Side-chain substitutions in a minibinder against PhnN

The target is ribose 1,5-bisphosphate phosphokinase PhnN from Pseudomonadota: MTGCLIFVVGPSGVGKDSLLAHARSSLENNQDFRFVRRHITRPATAGGEDHHALSRDEFADRLAAERFALHWDSHGLRYGIDREIDAWLRAGYTVVLNGSREHLPVARQCYPGMRVIAITASPAALAQRLAQRRRESTDEIIARIAHQPPLPEGLPVIEISNDDSLVAAGHALVDALQTHRQAVTEG

The starting design is a 65-residue minibinder: MSPLEQYMQDMKEFGEKIEKGFKDLYELYKGTGARGDYEYDFSILMHLLKEFSMQAFERYLRRVQ

Backbone model:
């Protein structure tokens, strides 16, 4: 199996969804890459992520039927990754997954060859972005910053800063994805 | 309630929420053995204190104008 599974992680407010959208667009004609759409118990209209919206009952049914390769809960929502990624990895694709630090230890047990891209921002930039979220209460914003477990040791990680321009961070993300892919195909 | 009284109420309620944020960070890092990333998270919380305090003050200024 020569596929490459890449988890893209970063704290709330870091701009991860925007950067992933940029990378997907930049690589849309590259047949080596597959970008995963997550299954989430969040309405399709309630966020910036392009996901498969499921009711809690629909999610439970798919979970019981063992349709997910990975699943986790976060902040009252449930997340699932369809087992189709296994077929993609067997076919040699580079599979890009919007992930979270909390799930990395479990994901590593399932996919020991996985790689990570960690998107960061300065505390000031992150706080400013979080404070401008007018639809969320202060309690909700504060709760999001307290949930950043350390990255598991020994994973191949590339760090990207999103302090400057979205364009620069987007280019860095595309470069990091290709660097991880090359490391697998060449080594 | 006067604009000043409302401003002081907002700051008191916000203070309680920030205190909870510090408690949550303590609980997170108490369990992990203080692995070095705590400075980053505390810095975010301190910058949120600044941002929300400024927002409350700006609301006060609009009400007295």

The site on PhnN comprises a largely nonpolar helical surface, including Pro123, Leu126, Ala127, Ile141, Ile142 and Ile145, and the adjoining loop from Gln148 to Leu151. The binder meets it with two helices. All structures, and the direction of every change in binding, are computed and have not been checked by experiment. Each step modifies the best design so far, called the parent, and is compared with it.

1. I44F enlarges a residue in the binder's second helix that rests against target Pro123, Leu126 and Ile145. The variant ranks far lower. No reliable bound arrangement emerges, which may mean that the ring is too bulky for the space between the target helices.

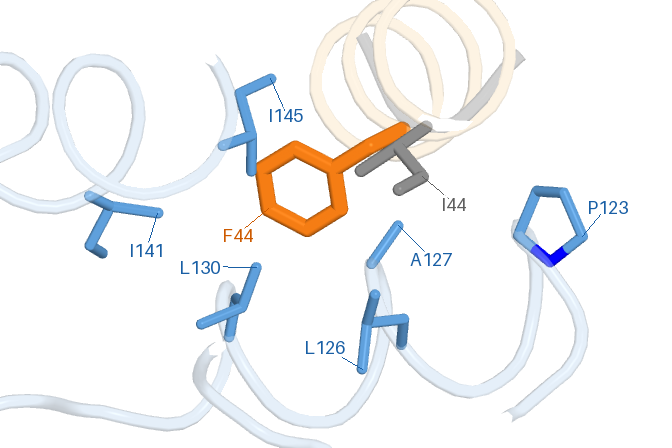
I44F overlaid on the parent's pose, with the old side chain in gray, the new in orange, and target residues including Pro123, Leu126 and Ile145 in blue. Only one of the repeated predictions is pictured each time, with dashes for its possible hydrogen bonds; the text counts only contacts that most of the models share.

2. G36R replaces a second-helix glycine that has no lasting contact with the target. Predicted binding is much stronger, and the variant becomes the parent. The arginine also lacks a steady partner here, so its own contacts do not explain the gain. Elsewhere, binder Asp24 gains a hydrogen bond to target His147 and binder Glu51 reaches target Ala127, while binder Leu48 leaves target Ile145. Replacing a flexible glycine may stabilize the helix.

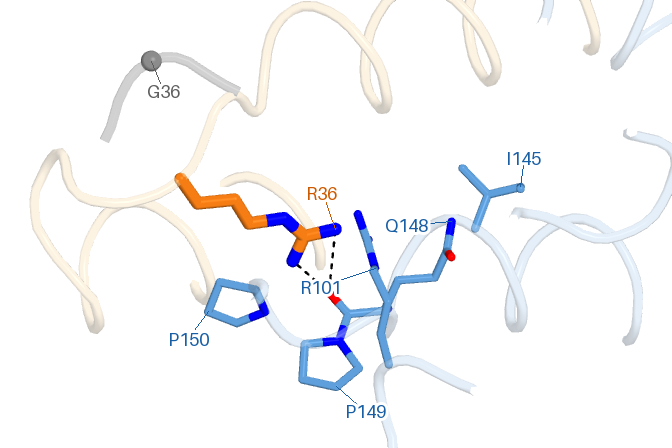
G36R with target Arg101, Ile145 and Gln148 to Pro150, the earlier binder overlaid on the new pose.

3. Y40N removes a binder tyrosine that hydrogen-bonds to the backbone of target Ala121 and lies against Pro123. This design ranks far below the parent and cannot be placed on the target with confidence. Asparagine can form hydrogen bonds, but probably lacks both the reach and the flat surface needed here.

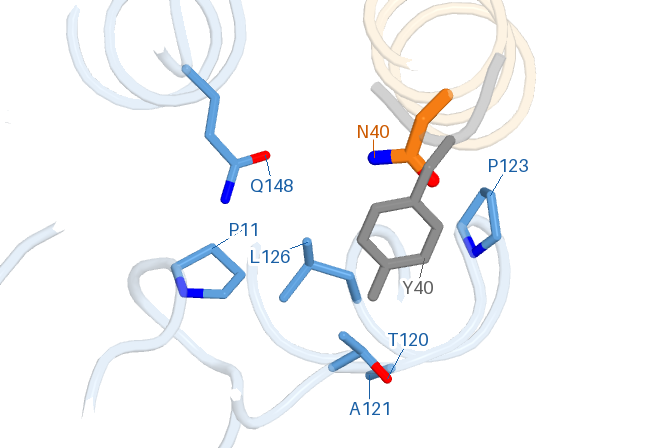
Y40N with nearby target residues, including Ala121, Pro123 and Leu126.

4. L28F alters a first-helix leucine that touches target His147. Predicted binding is weaker. The ring extends its contact to target Gln148 and Pro149, but binder Asp24 loses its hydrogen bond to target His147, and binder Phe52 parts from target Ile141. Accommodating the larger group seems to disturb the fit elsewhere.

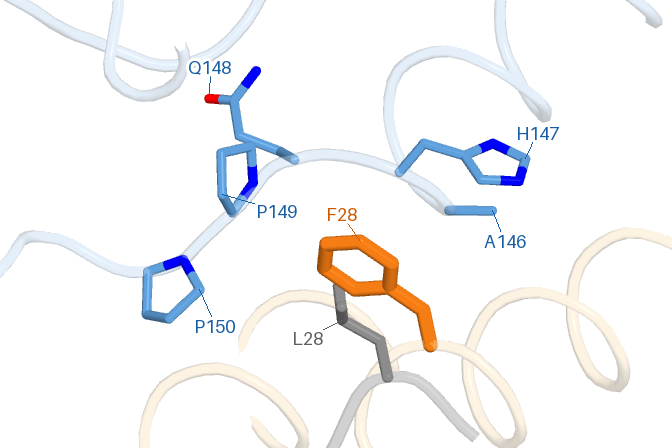
L28F beside target Ala146 to Pro150.

5. I18L+I44V changes binder Ile18, which contacts target Ile142, and binder Ile44, which contacts target Pro123, Leu126 and Ile145. The pair ranks higher and is carried forward. Both new residues keep those partners, while binder Tyr29 gains a hydrogen bond to target Arg101 and binder Asp41 meets target Ile145. The reshaped nonpolar face may seat better, although neither substitution can be credited alone.

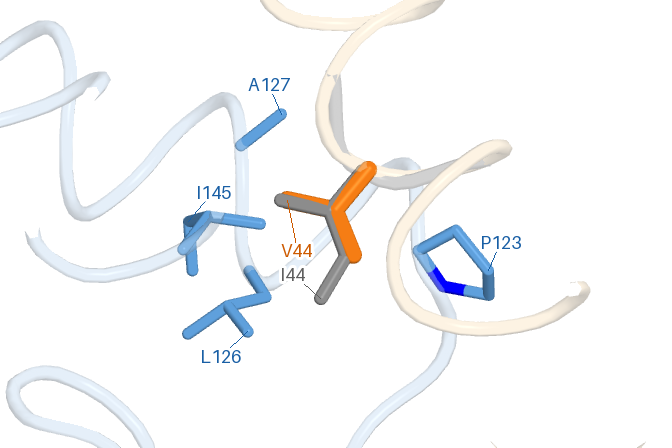
I44V with target Pro123, Leu126, Ala127 and Ile145.

6. L48V shortens a second-helix leucine that spans target Ala127 and Ile141. The result is much weaker predicted binding. Valine retains only Ala127, and binder Tyr40 and Asp41 lose their packing against target Ala121 and Ile145, respectively. Leucine's length is probably needed to bridge the target helices.

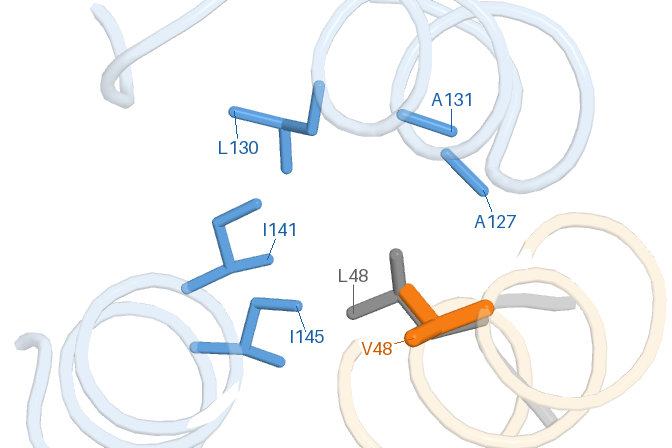
L48V among target residues including Ala127, Leu130 and Ile141.

7. L28V trims the binder leucine that, in the current parent, lies along target His147, Gln148 and Pro149. The rank is essentially unchanged, and leucine stays. Valine only grazes these residues and Ala146, suggesting that close packing at this position contributes little.

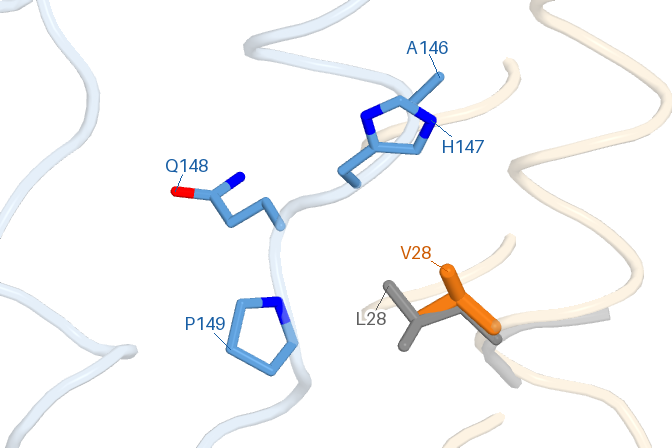
L28V beside target Ala146 to Pro149.

8. Y29R replaces a first-helix tyrosine that hydrogen-bonds to target Arg101 and the Gln148 backbone and rests on Pro150. The variant ranks far lower. The arginine makes only glancing contact with target Ile145 and Gln148. Although binder Leu25 reaches target Ile145, binder Leu18 and Asp24 lose target Ile142 and His147, respectively. Loss of the ring is a likely cause, perhaps compounded by a positive charge near target Arg101.

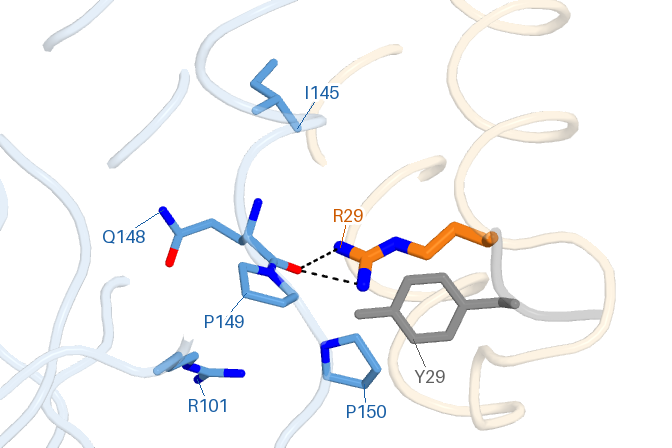
Y29R with target Arg101, Ile145 and Gln148 to Pro150.

9. Y29L puts a nonpolar, aliphatic side chain in place of the same tyrosine, next to target Arg101, Gln148 and Pro150. Predicted binding is much weaker, and no dependable model of the complex results. Hydrophobicity alone apparently cannot stand in for tyrosine against this loop.

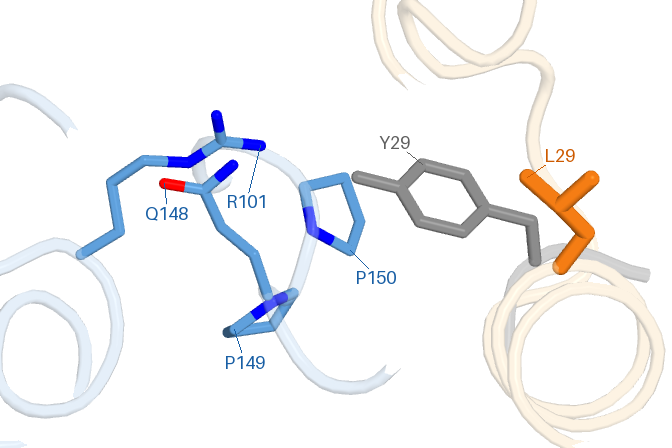
Y29L overlaid on the parent's pose, with target Arg101 and Gln148 to Pro150.

10. D41N neutralizes a second-helix aspartate that touches target Ile145 and hydrogen-bonds to Gln148. The design ranks higher and becomes the parent. Asparagine keeps these interactions and adds a hydrogen bond to the target Gln148 backbone, though some contacts lapse, including the bond from binder Tyr29 to target Arg101. An amide can donate hydrogen bonds, unlike a carboxylate, and is probably easier to bury beside an isoleucine.

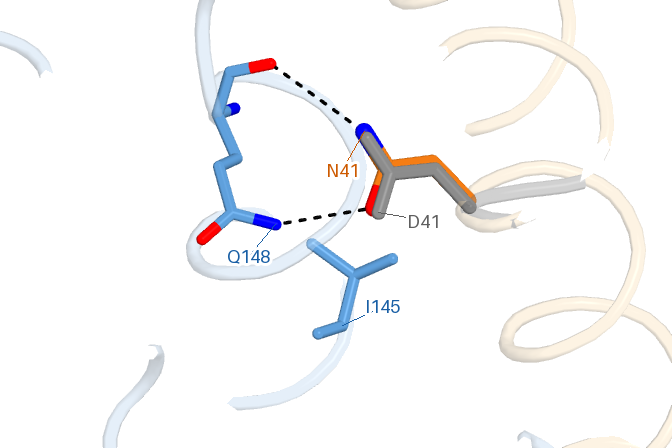
D41N with target Ile145 and Gln148.

11. N41Q lengthens that amide, which sits against target Ile145 and bonds to the side chain and backbone of Gln148. Predicted binding is about the same, so asparagine remains. Glutamine gives up Gln148 but hydrogen-bonds to the backbone of target Ile145 while still packing against that residue. Either neutral amide seems able to find a backbone partner.

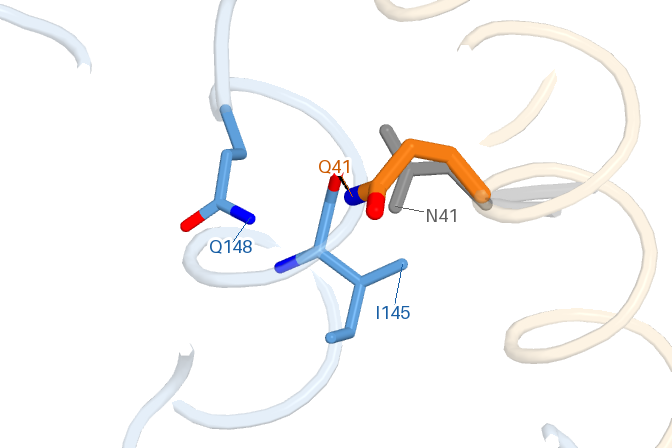
N41Q with target Ile145 and Gln148.

12. H47Y exchanges the second-helix histidine lying over target Pro123 and Ala124 for a larger ring. The variant ranks level with the parent and is not retained. Tyrosine covers the same residues, so its extra size and hydroxyl appear to add nothing.

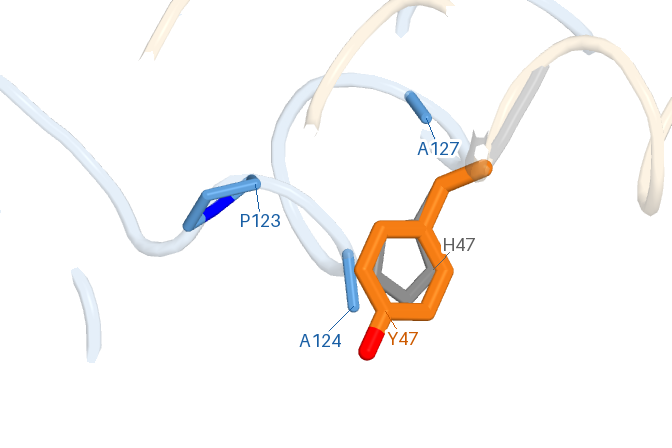
H47Y with target Pro123, Ala124 and Ala127.

13. Y29F+F52I alters both helices. Binder Tyr29 now hydrogen-bonds to the backbone of target Gln148 and Pro149 and rests on Pro149 and Pro150, while binder Phe52 contacts target Ala131, Thr138, Ile141 and Ile142. Predicted binding hardly changes, and the parent stands. Binder Phe29 keeps the proline contacts without the hydrogen bonds, and Ile52 only brushes target Ala131 and Thr138. Unless the substitutions offset each other, neither the hydroxyl at 29 nor the ring at 52 appears essential.

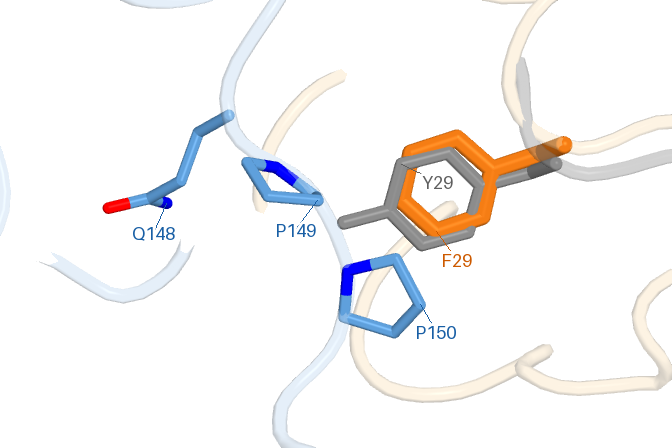
Y29F with target Gln148, Pro149 and Pro150.

14. Y29I places a beta-branched side chain where the tyrosine meets target Gln148, Pro149 and Pro150. It ranks lower. Isoleucine holds no steady target contact. Binder Tyr38 reaches target Pro150, but binder Arg36 loses a salt bridge that it makes to target Glu159 in this parent, and binder Asn41 loses its bond to the target Gln148 side chain. The result fits a preference for an aromatic ring against the prolines.

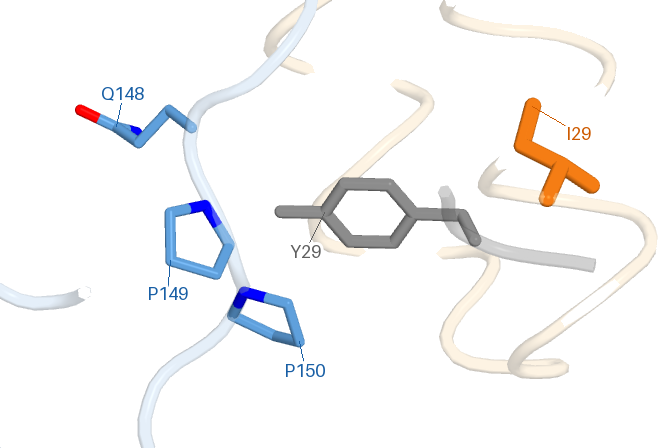
Y29I with target Gln148, Pro149 and Pro150.

15. H47I+F52H replaces binder His47, over target Pro123 and Ala124, and binder Phe52, against target Ala131, Thr138, Ile141 and Ile142. Predicted binding is far weaker. Binder Ile47 keeps the histidine's partners and adds target Ala127, whereas binder His52 has no stable contact and Glu51 loses target Ala127 and Gln128. A polar ring may suit the nonpolar patch poorly, or the isoleucine may displace Glu51; the effects cannot be separated.

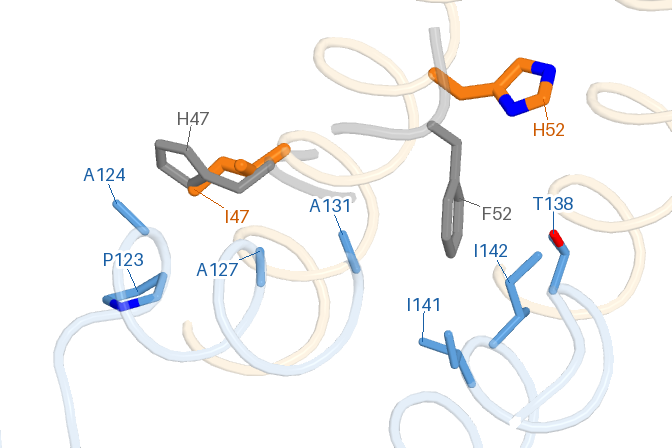
H47I+F52H with target residues including Pro123, Ala127, Ala131 and Ile141.

16. G21A adds a methyl group to a first-helix glycine that scarcely reaches target Ile142 and Ala146. The rank is much the same, and the parent is kept. Alanine's contact is equally faint, and some interactions elsewhere lapse, including the hydrogen bond from binder Lys17 to target Thr138. Any gain in helix stability may be offset by these losses.

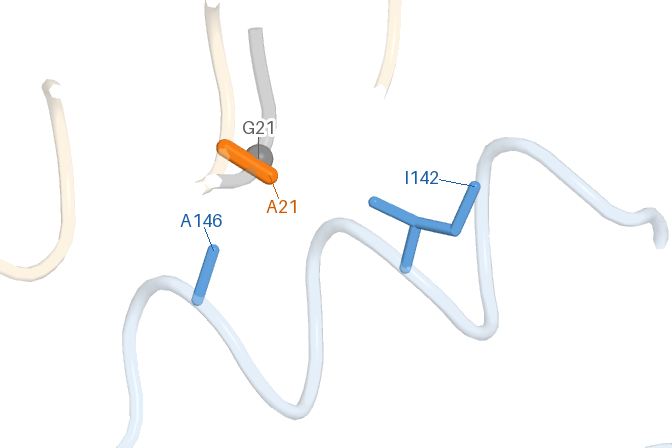
G21A with target Ile142 and Ala146.

The best design overall is that of step 10, which carries I18L+G36R+D41N+I44V, ranks far higher than the start and has a confidently modelled interface: MSPLEQYMQDMKEFGEKLEKGFKDLYELYKGTGARRDYEYNFSVLMHLLKEFSMQAFERYLRRVQ

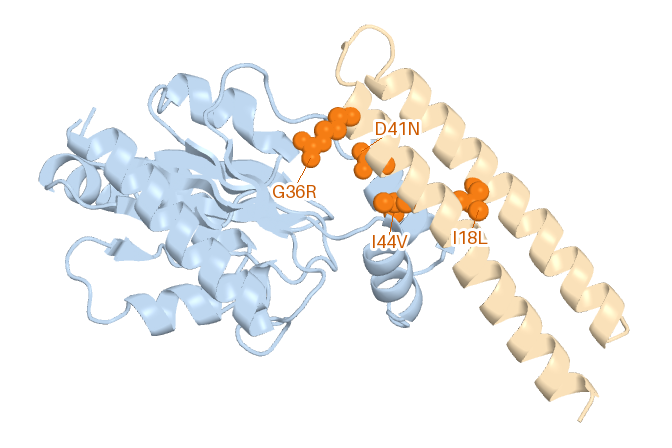
The final complex, with the target in pale blue, the binder in pale orange and the side chains that differ from the start as orange spheres.

Against the helical surface of PhnN, the predictions favor side chains of well-matched size on the binder's second helix. These are tyrosine at 40 to reach target Ala121 and Pro123, a compact aliphatic residue at 44, and leucine at 48 to span target Ala127 and Ile141. Position 52 is probably best kept nonpolar, although it is varied only in pairs. Toward the target loop, they favor an aromatic ring at binder position 29 and a neutral amide at 41. Arginine at 36 is strongly preferred to glycine, perhaps for helix stability as well as its eventual salt bridge to target Glu159.

There is latitude for alanine at binder position 21, valine at 28 and tyrosine at 47. The predictions argue against phenylalanine at 28 or 44, shorter side chains at 40 or 48, and arginine or an aliphatic residue at 29.